User: The target is a YdhG-like domain-containing protein from the Terrabacteria group.

Target sequence: MTTQEVDAWMDRYDNPKREVVQRVRHILLAADDRIDECIKWDTPTFLYKGNLASFYPNSLDHVTLVFHHGQRIPGKFSRLEDDGGERRIMRIASFEEAEELRDEIEEIVQAWIRLREGAASERVR

Starting nanobody, numbered sequentially along the chain: QLQLVESGGGLVQAGGSMRLSCAASRNPVEYAFGWHRQAPGKQRELVAKIDDGGTDYADSVKGRFTISRDNTKNTVYLQMNSLKVEDTAVYYCAAADPLGLWSYWGQGTQVTVSS

Predicted starting complex, target first:
Amino acid sequence: MTTQEVDAWMDRYDNPKREVVQRVRHILLAADDRIDECIKWDTPTFLYKGNLASFYPNSLDHVTLVFHHGQRIPGKFSRLEDDGGERRIMRIASFEEAEELRDEIEEIVQAWIRLREGAASERVR
Amino acid sequence: QLQLVESGGGLVQAGGSMRLSCAASRNPVEYAFGWHRQAPGKQRELVAKIDDGGTDYADSVKGRFTISRDNTKNTVYLQMNSLKVEDTAVYYCAAADPLGLWSYWGQGTQVTVSS
């Protein structure tokens, strides 16, 4: 369903880092079966009871993964960059770096799910 | 890609009201939207913004302008009341990308306020 939509997007995505984006996508989805994917903002977006992360598709030298509510995700994540607001940014330069970041990405996903389970009465976007 | 088309501009007398519309090519609920304006010889400025957290306005338009959206019609509005000659500008609808940058723009609609 929404996976078909993201697959179609990936088929059309003409970017030097396309394969790294695909790897990061698979890492996110594999981190927990409760993570869904869809297209929002014309880009793959990952969600569980709110928007977790989206790719910023225009970077050429690296994958840019945007955690929309990254400030609120509990934990210390050395690879999350602060942009001065609620967002946090992860930049991933290669397939090998995506694999090195697998455990940190999984940890972020689990922390997000725990946050959303604890805040079931609140809405997060 | 998301496409934005403004309408509703034109000529209005000072003290009057006008409503601008921005038709979005898909459901706008996930996007932050902004109305920007550019008067001749001036830099483009954000006058009103709407997102999940609510609305925000430039000081020059607070209390006179209201941004709203109707997600069932894929439309964002700017209600402009108590218009002043200084509100004369081309008005642009814009939407933000995931990084918060204004990356989607309409073509603009002219608003002219005559004394």

Expert: Every structure and binding outcome here comes from prediction rather than measurement.

User: The first round is P28I. The binder's Pro28, in CDR1, has no consistent contact with the target. What happens?

Expert: Predicted affinity increases, and this variant becomes the incumbent. Ile28 makes no lasting contact either, so the contacts don't explain the gain.

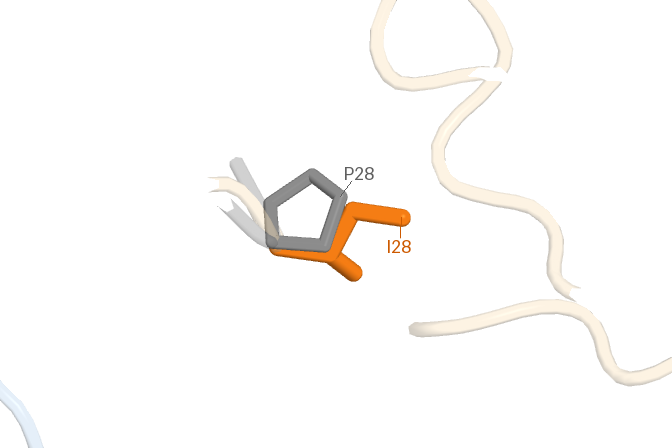
P28I, with no target residue near enough to draw; close-ups show old side chains in gray, new ones in orange and target residues in blue. Here and below, any dashes link polar atoms that lie close in one sampled model; a bond that most other predictions lack is treated as absent in the text.

User: What about adding E30D/D52L? In CDR1, Glu30 rests against the target's Lys40 and Trp41, with a salt bridge to Lys40, a backbone hydrogen bond to Trp41 and a hydrogen bond to Asn51. In CDR2, Asp52 grazes the target's Arg125.

Expert: The pair is expected to enhance affinity, and both mutations are kept. The shorter Asp30 retains those contacts except the backbone bond, while Leu52 has no regular partner. The binder's Pro98 gains a backbone hydrogen bond to the target's Arg87. Neither mutation can be credited separately.

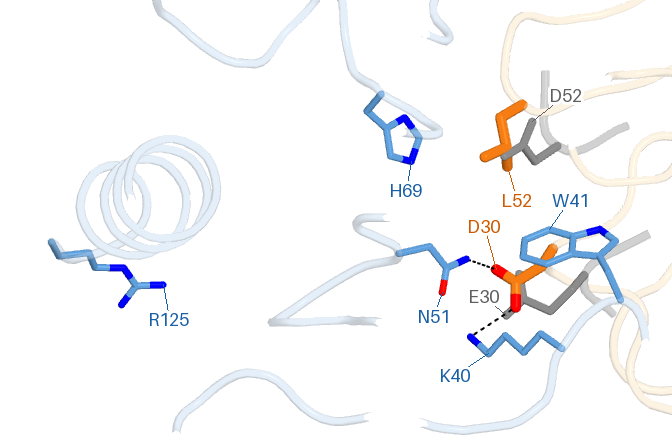
E30D/D52L, with the target's Lys40, Trp41, Asn51 and Arg125.

User: Next is P98V, in CDR3. Besides that bond, Pro98 lies against the target's Trp41, Ser54 and Val66.

Expert: Predicted binding is stronger, so Val98 joins the incumbent. It keeps the target's Trp41 and Ser54 and trades Val66 and Arg87 for Tyr56 and His68. The binder's Leu2 also regains a backbone hydrogen bond to the target's Asp42. A compact, branched side chain probably fits well among these rings.

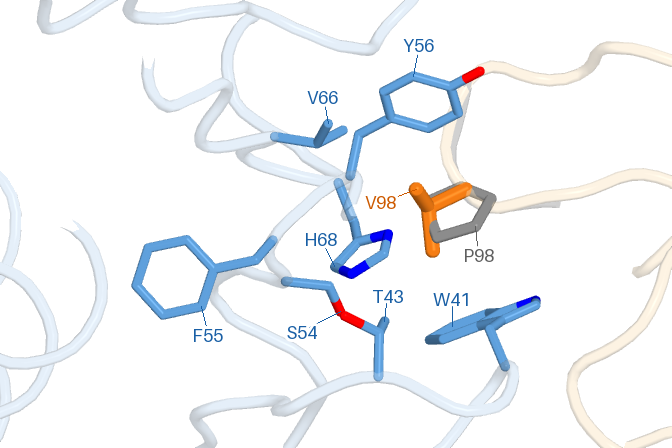
P98V, with the target's Trp41, Ser54, Tyr56, Val66 and His68.

User: How does D97E/V98L fare? Val98 has the contacts just described, and its neighbor Asp97 brushes the target's Trp41 and Tyr56.

Expert: It brings a large predicted loss, and the incumbent stays. No reliable binding arrangement emerges. Lengthening both side chains may crowd CDR3, but their effects can't be separated.

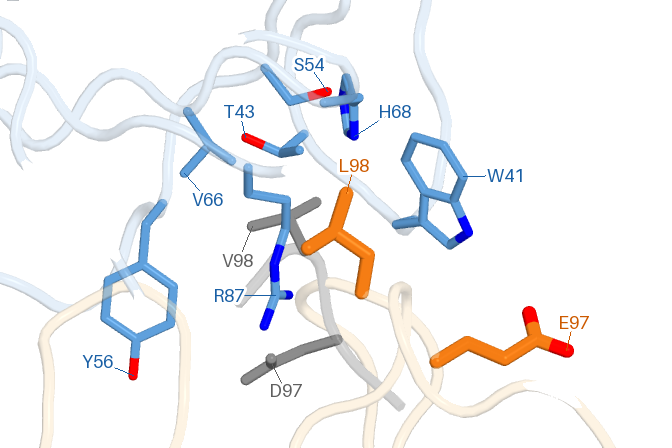
D97E/V98L, with the target's Trp41, Ser54, Tyr56 and His68.

User: And Y31V? Tyr31, in CDR1, leans on the target's Trp41.

Expert: Predicted affinity decreases sharply, so Tyr31 remains. Valine still meets Trp41, but the binder's Gln1, Val98 and Leu99 lose touch with the target's Asp42, His68 and Ile89, respectively. Tyrosine may help seat the whole binding surface.

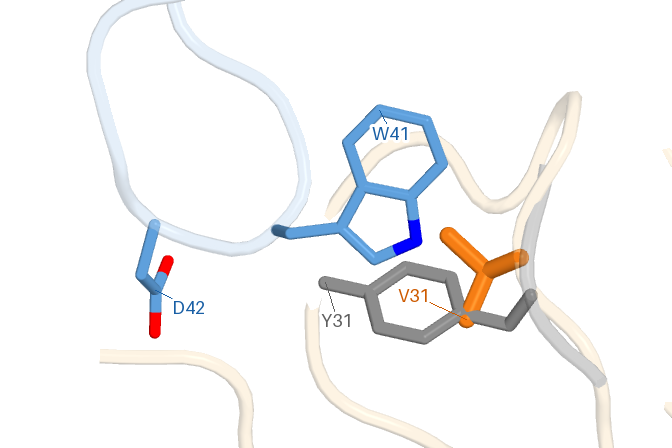
Y31V, with the target's Trp41 and Asp42.

User: What does D97N do, given Asp97's light contact with the target's Trp41 and Tyr56?

Expert: It is predicted to destabilize the complex greatly and is dropped. Asn97 skims the same residues, while the binder's Leu99 loses the target's Ile89. Since the shape hardly changes, the negative charge may support the loop's conformation, though the direct contacts don't show this.

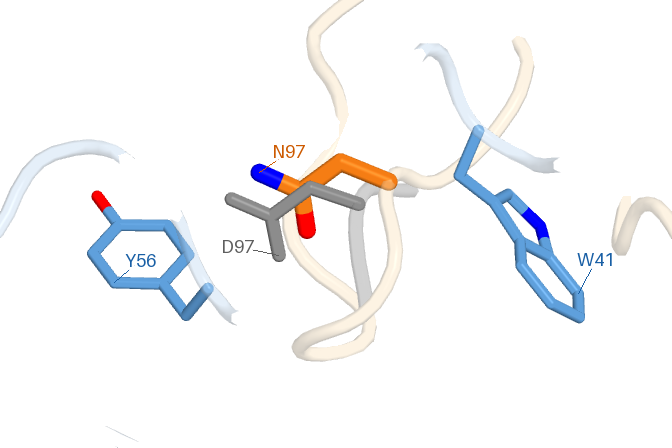
D97N, with the target's Trp41 and Tyr56.

User: Consider Y104K, in CDR3. Tyr104 hydrogen-bonds to the target's Asp42 and to the backbone of its Trp41.

Expert: Predicted affinity is essentially unchanged, and the incumbent keeps Tyr104. Lys104 forms a salt bridge with Asp42, which plausibly compensates for the lost hydrogen bonds.

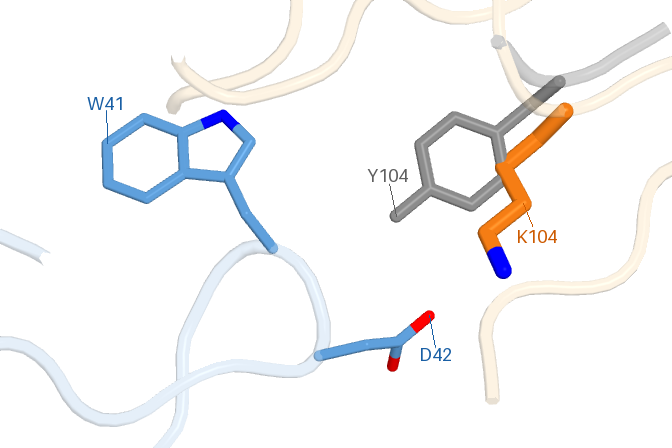
Y104K, with the target's Trp41 and Asp42.

User: Y31T again replaces the ring lying on the target's Trp41. What follows?

Expert: Predicted binding is much weaker, and the mutation is set aside. Thr31 scarcely reaches Trp41, and the same contacts elsewhere disappear as with valine. Small, branched side chains seem unable to stand in for tyrosine here.

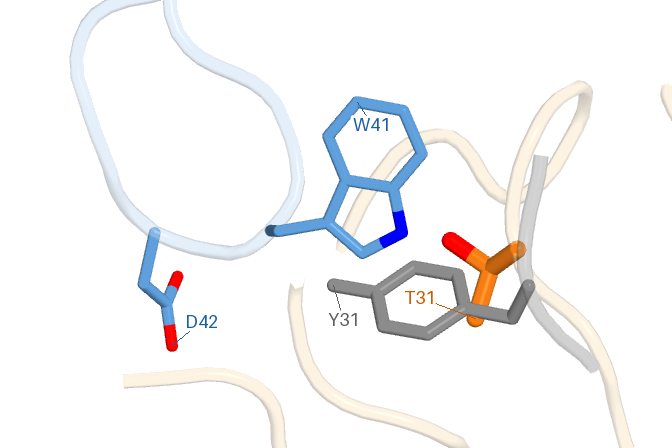
Y31T, with the target's Trp41 and Asp42.

User: What about D30Y? Asp30 sits against the target's Lys40 and Trp41, pairing with the lysine's charge and hydrogen-bonding to Asn51.

Expert: This is expected to reduce affinity, so Asp30 stays. Tyr30 still touches Lys40 and Trp41 and adds a backbone hydrogen bond to the latter, but the salt bridge and Asn51 bond vanish. The binder's Gln1 and Val98 also lose the target's Asp42 and His68, respectively. A neutral ring probably suits Lys40 less than an acid does.

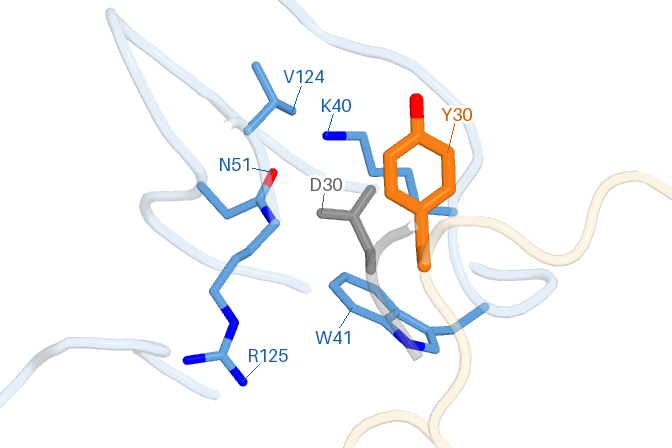
D30Y, with the target's Lys40, Trp41 and Asn51.

User: Now Y31F/V98P. Both old residues contact the target's Trp41, and Val98 also meets its Ser54, Tyr56 and His68.

Expert: The predicted loss is large, and neither mutation is kept. Phe31 stays on Trp41, while Pro98 touches the target's Trp41, Ser54 and Val66. The binder's Asp97 settles against Tyr56, and its Leu2 loses the bond to the target's Asp42. Undoing P98V probably contributes, but this round can't divide the effect.

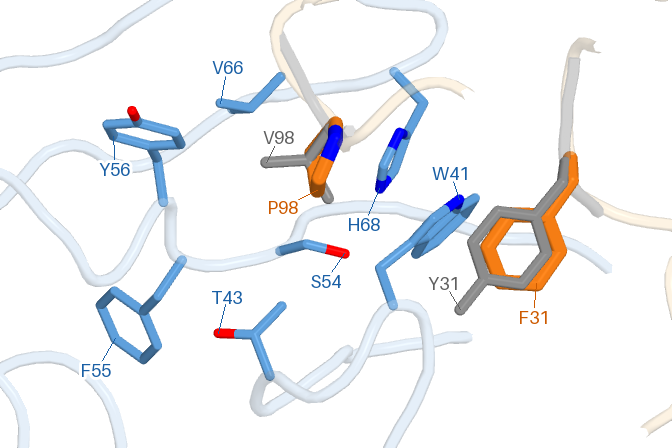
Y31F/V98P, with the target's Trp41, Ser54, Tyr56, Val66 and His68.

User: How about R26N/L99H? Arg26, in CDR1, forms a salt bridge with the target's Asp42. Leu99, in CDR3, nestles against the target's Tyr56, Val66 and Ile89 and makes a backbone hydrogen bond to Arg87.

Expert: Predicted affinity decreases steeply, leaving the incumbent in place. Asn26 has no stable contact, and His99 keeps only Tyr56. The binder's Asp30 and Val98 lose packing against the target's Lys40 and His68, respectively, although its Tyr104 gains some against Asp42. Removing a charge pair and putting a polar ring on a hydrophobic patch could each be costly.

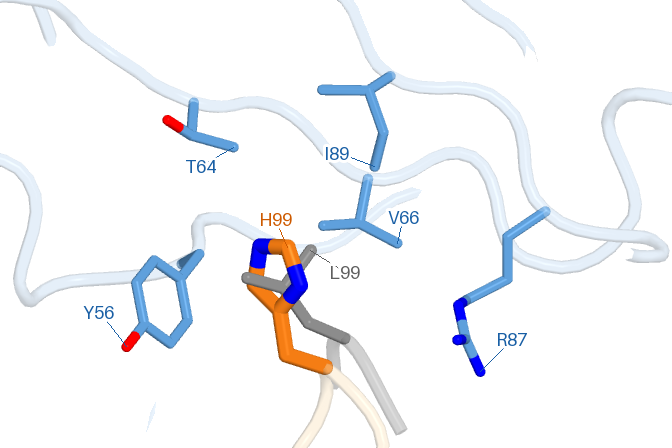
L99H, with the target's Tyr56, Val66, Arg87 and Ile89.

User: And Y31F alone, which removes just the hydroxyl from the ring on the target's Trp41?

Expert: It is expected to reduce affinity greatly, so Tyr31 is retained. Phe31 touches the target's Trp41 and Asp42. The binder's Asp30 gains a backbone bond to Trp41 but loses its salt bridge and Asn51 bond. The binder's Gln1 leaves Asp42, and its Arg26 approaches the target's like-charged Arg12. The hydroxyl may help position CDR1, although it has no evident partner on the target.

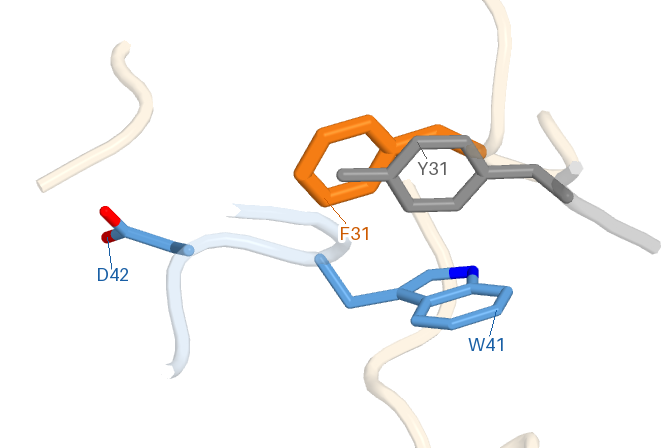
Y31F, with the target's Trp41 and Asp42.

User: What does V98Y do where valine touches the target's Trp41, Ser54, Tyr56 and His68?

Expert: Predicted binding is far weaker, and the incumbent stands. The binder can't be placed with confidence, so its new contacts are unknown. Tyrosine is probably too bulky for this space.

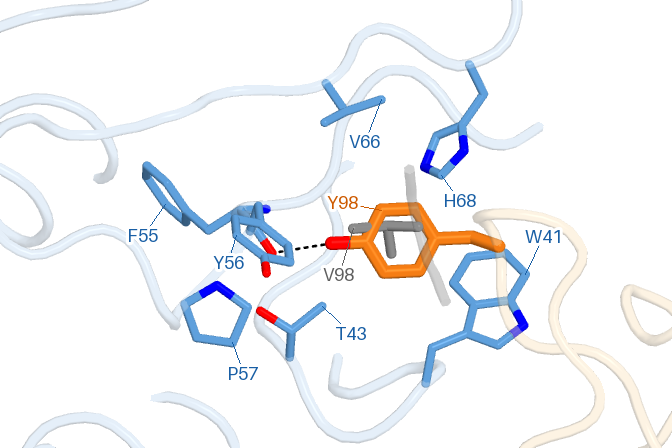
V98Y, with the target's Trp41, Tyr56, Val66 and His68.

User: Next is Y104L, replacing the tyrosine that hydrogen-bonds to the target's Trp41 and Asp42.

Expert: A large predicted loss follows, so Tyr104 stays. Leu104 makes no persistent contact. Taken with the lysine result, this suggests the position needs a long side chain whose polar tip can engage Asp42.

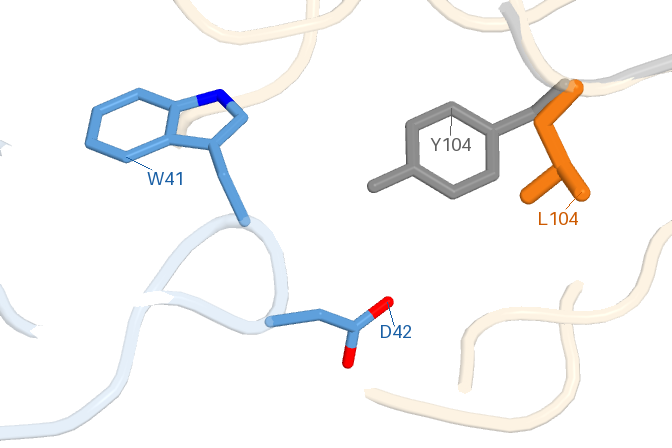
Y104L, with the target's Trp41 and Asp42.

User: What about D30Y/G100Y? Asp30 engages the target's Lys40, Trp41 and Asn51, while Gly100, in CDR3, just reaches the target's Arg87.

Expert: The pair is predicted to destabilize the complex severely and is discarded. The modelled placement is too uncertain to give contacts. D30Y alone costs less, so tyrosine at 100 probably adds a penalty, perhaps through bulk or lost backbone flexibility.

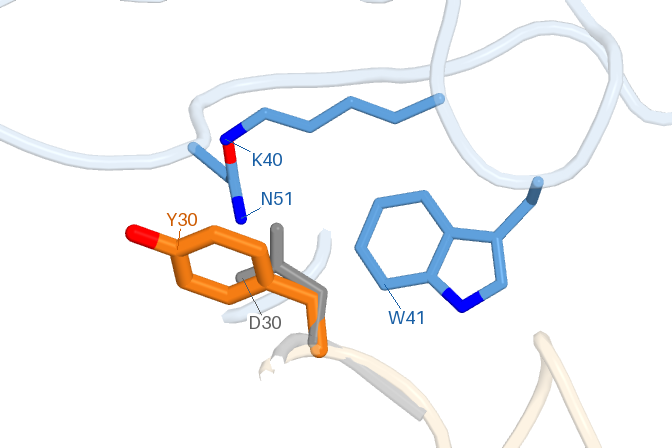
D30Y, with the variant laid onto the earlier design's pose beside the target's Lys40, Trp41 and Asn51.

User: And V98I, adding one carbon to the valine among the target's Trp41, Ser54, Tyr56 and His68?

Expert: Predicted affinity decreases, and Val98 remains. Ile98 keeps those partners and adds the target's Val66, but the binder's Leu99 loses the target's Ile89. Even a little extra bulk may displace the neighboring leucine.

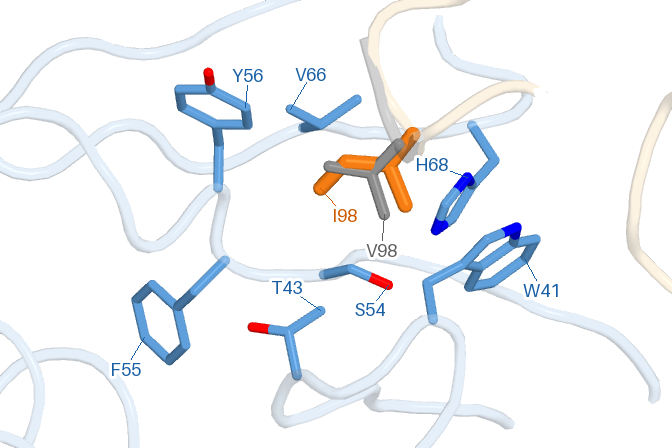
V98I, with the target's Trp41, Ser54, Tyr56, Val66 and His68.

User: Which design is best overall, and what does this target want?

Expert: The best carries P28I/E30D/D52L/P98V: QLQLVESGGGLVQAGGSMRLSCAASRNIVDYAFGWHRQAPGKQRELVAKIDLGGTDYADSVKGRFTISRDNTKNTVYLQMNSLKVEDTAVYYCAAADVLGLWSYWGQGTQVTVSS

Its predicted binding is much stronger than the starting design's, with moderate confidence in the modelled interface.

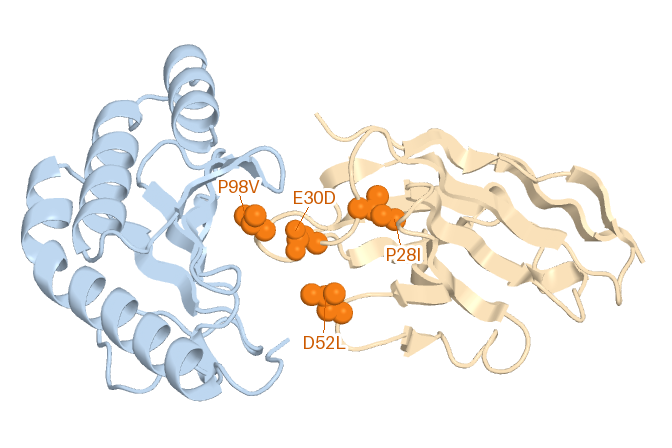
The whole complex, with the target pale blue, the binder pale orange and side chains that differ from the start as orange spheres.

The predictions favor a binder that surrounds the target's Trp41 and Asp42 loop. In the binder's CDR1, that means an acid at 30 for the target's Lys40 and Asn51, tyrosine at 31 against Trp41, and probably arginine at 26 for Asp42. The binder's Gln1 and Leu2 also contact Asp42.

In CDR3, they favor aspartate at 97, compact valine at 98, and tyrosine or lysine at 104. The binder's Leu99 appears well suited to the hydrophobic patch of the target's Tyr56, Val66 and Ile89, though it is never changed alone.

They disfavor valine, threonine or even phenylalanine at binder position 31, asparagine at 97, proline or larger side chains at 98, leucine at 104, and tyrosine at 30 and probably at 100.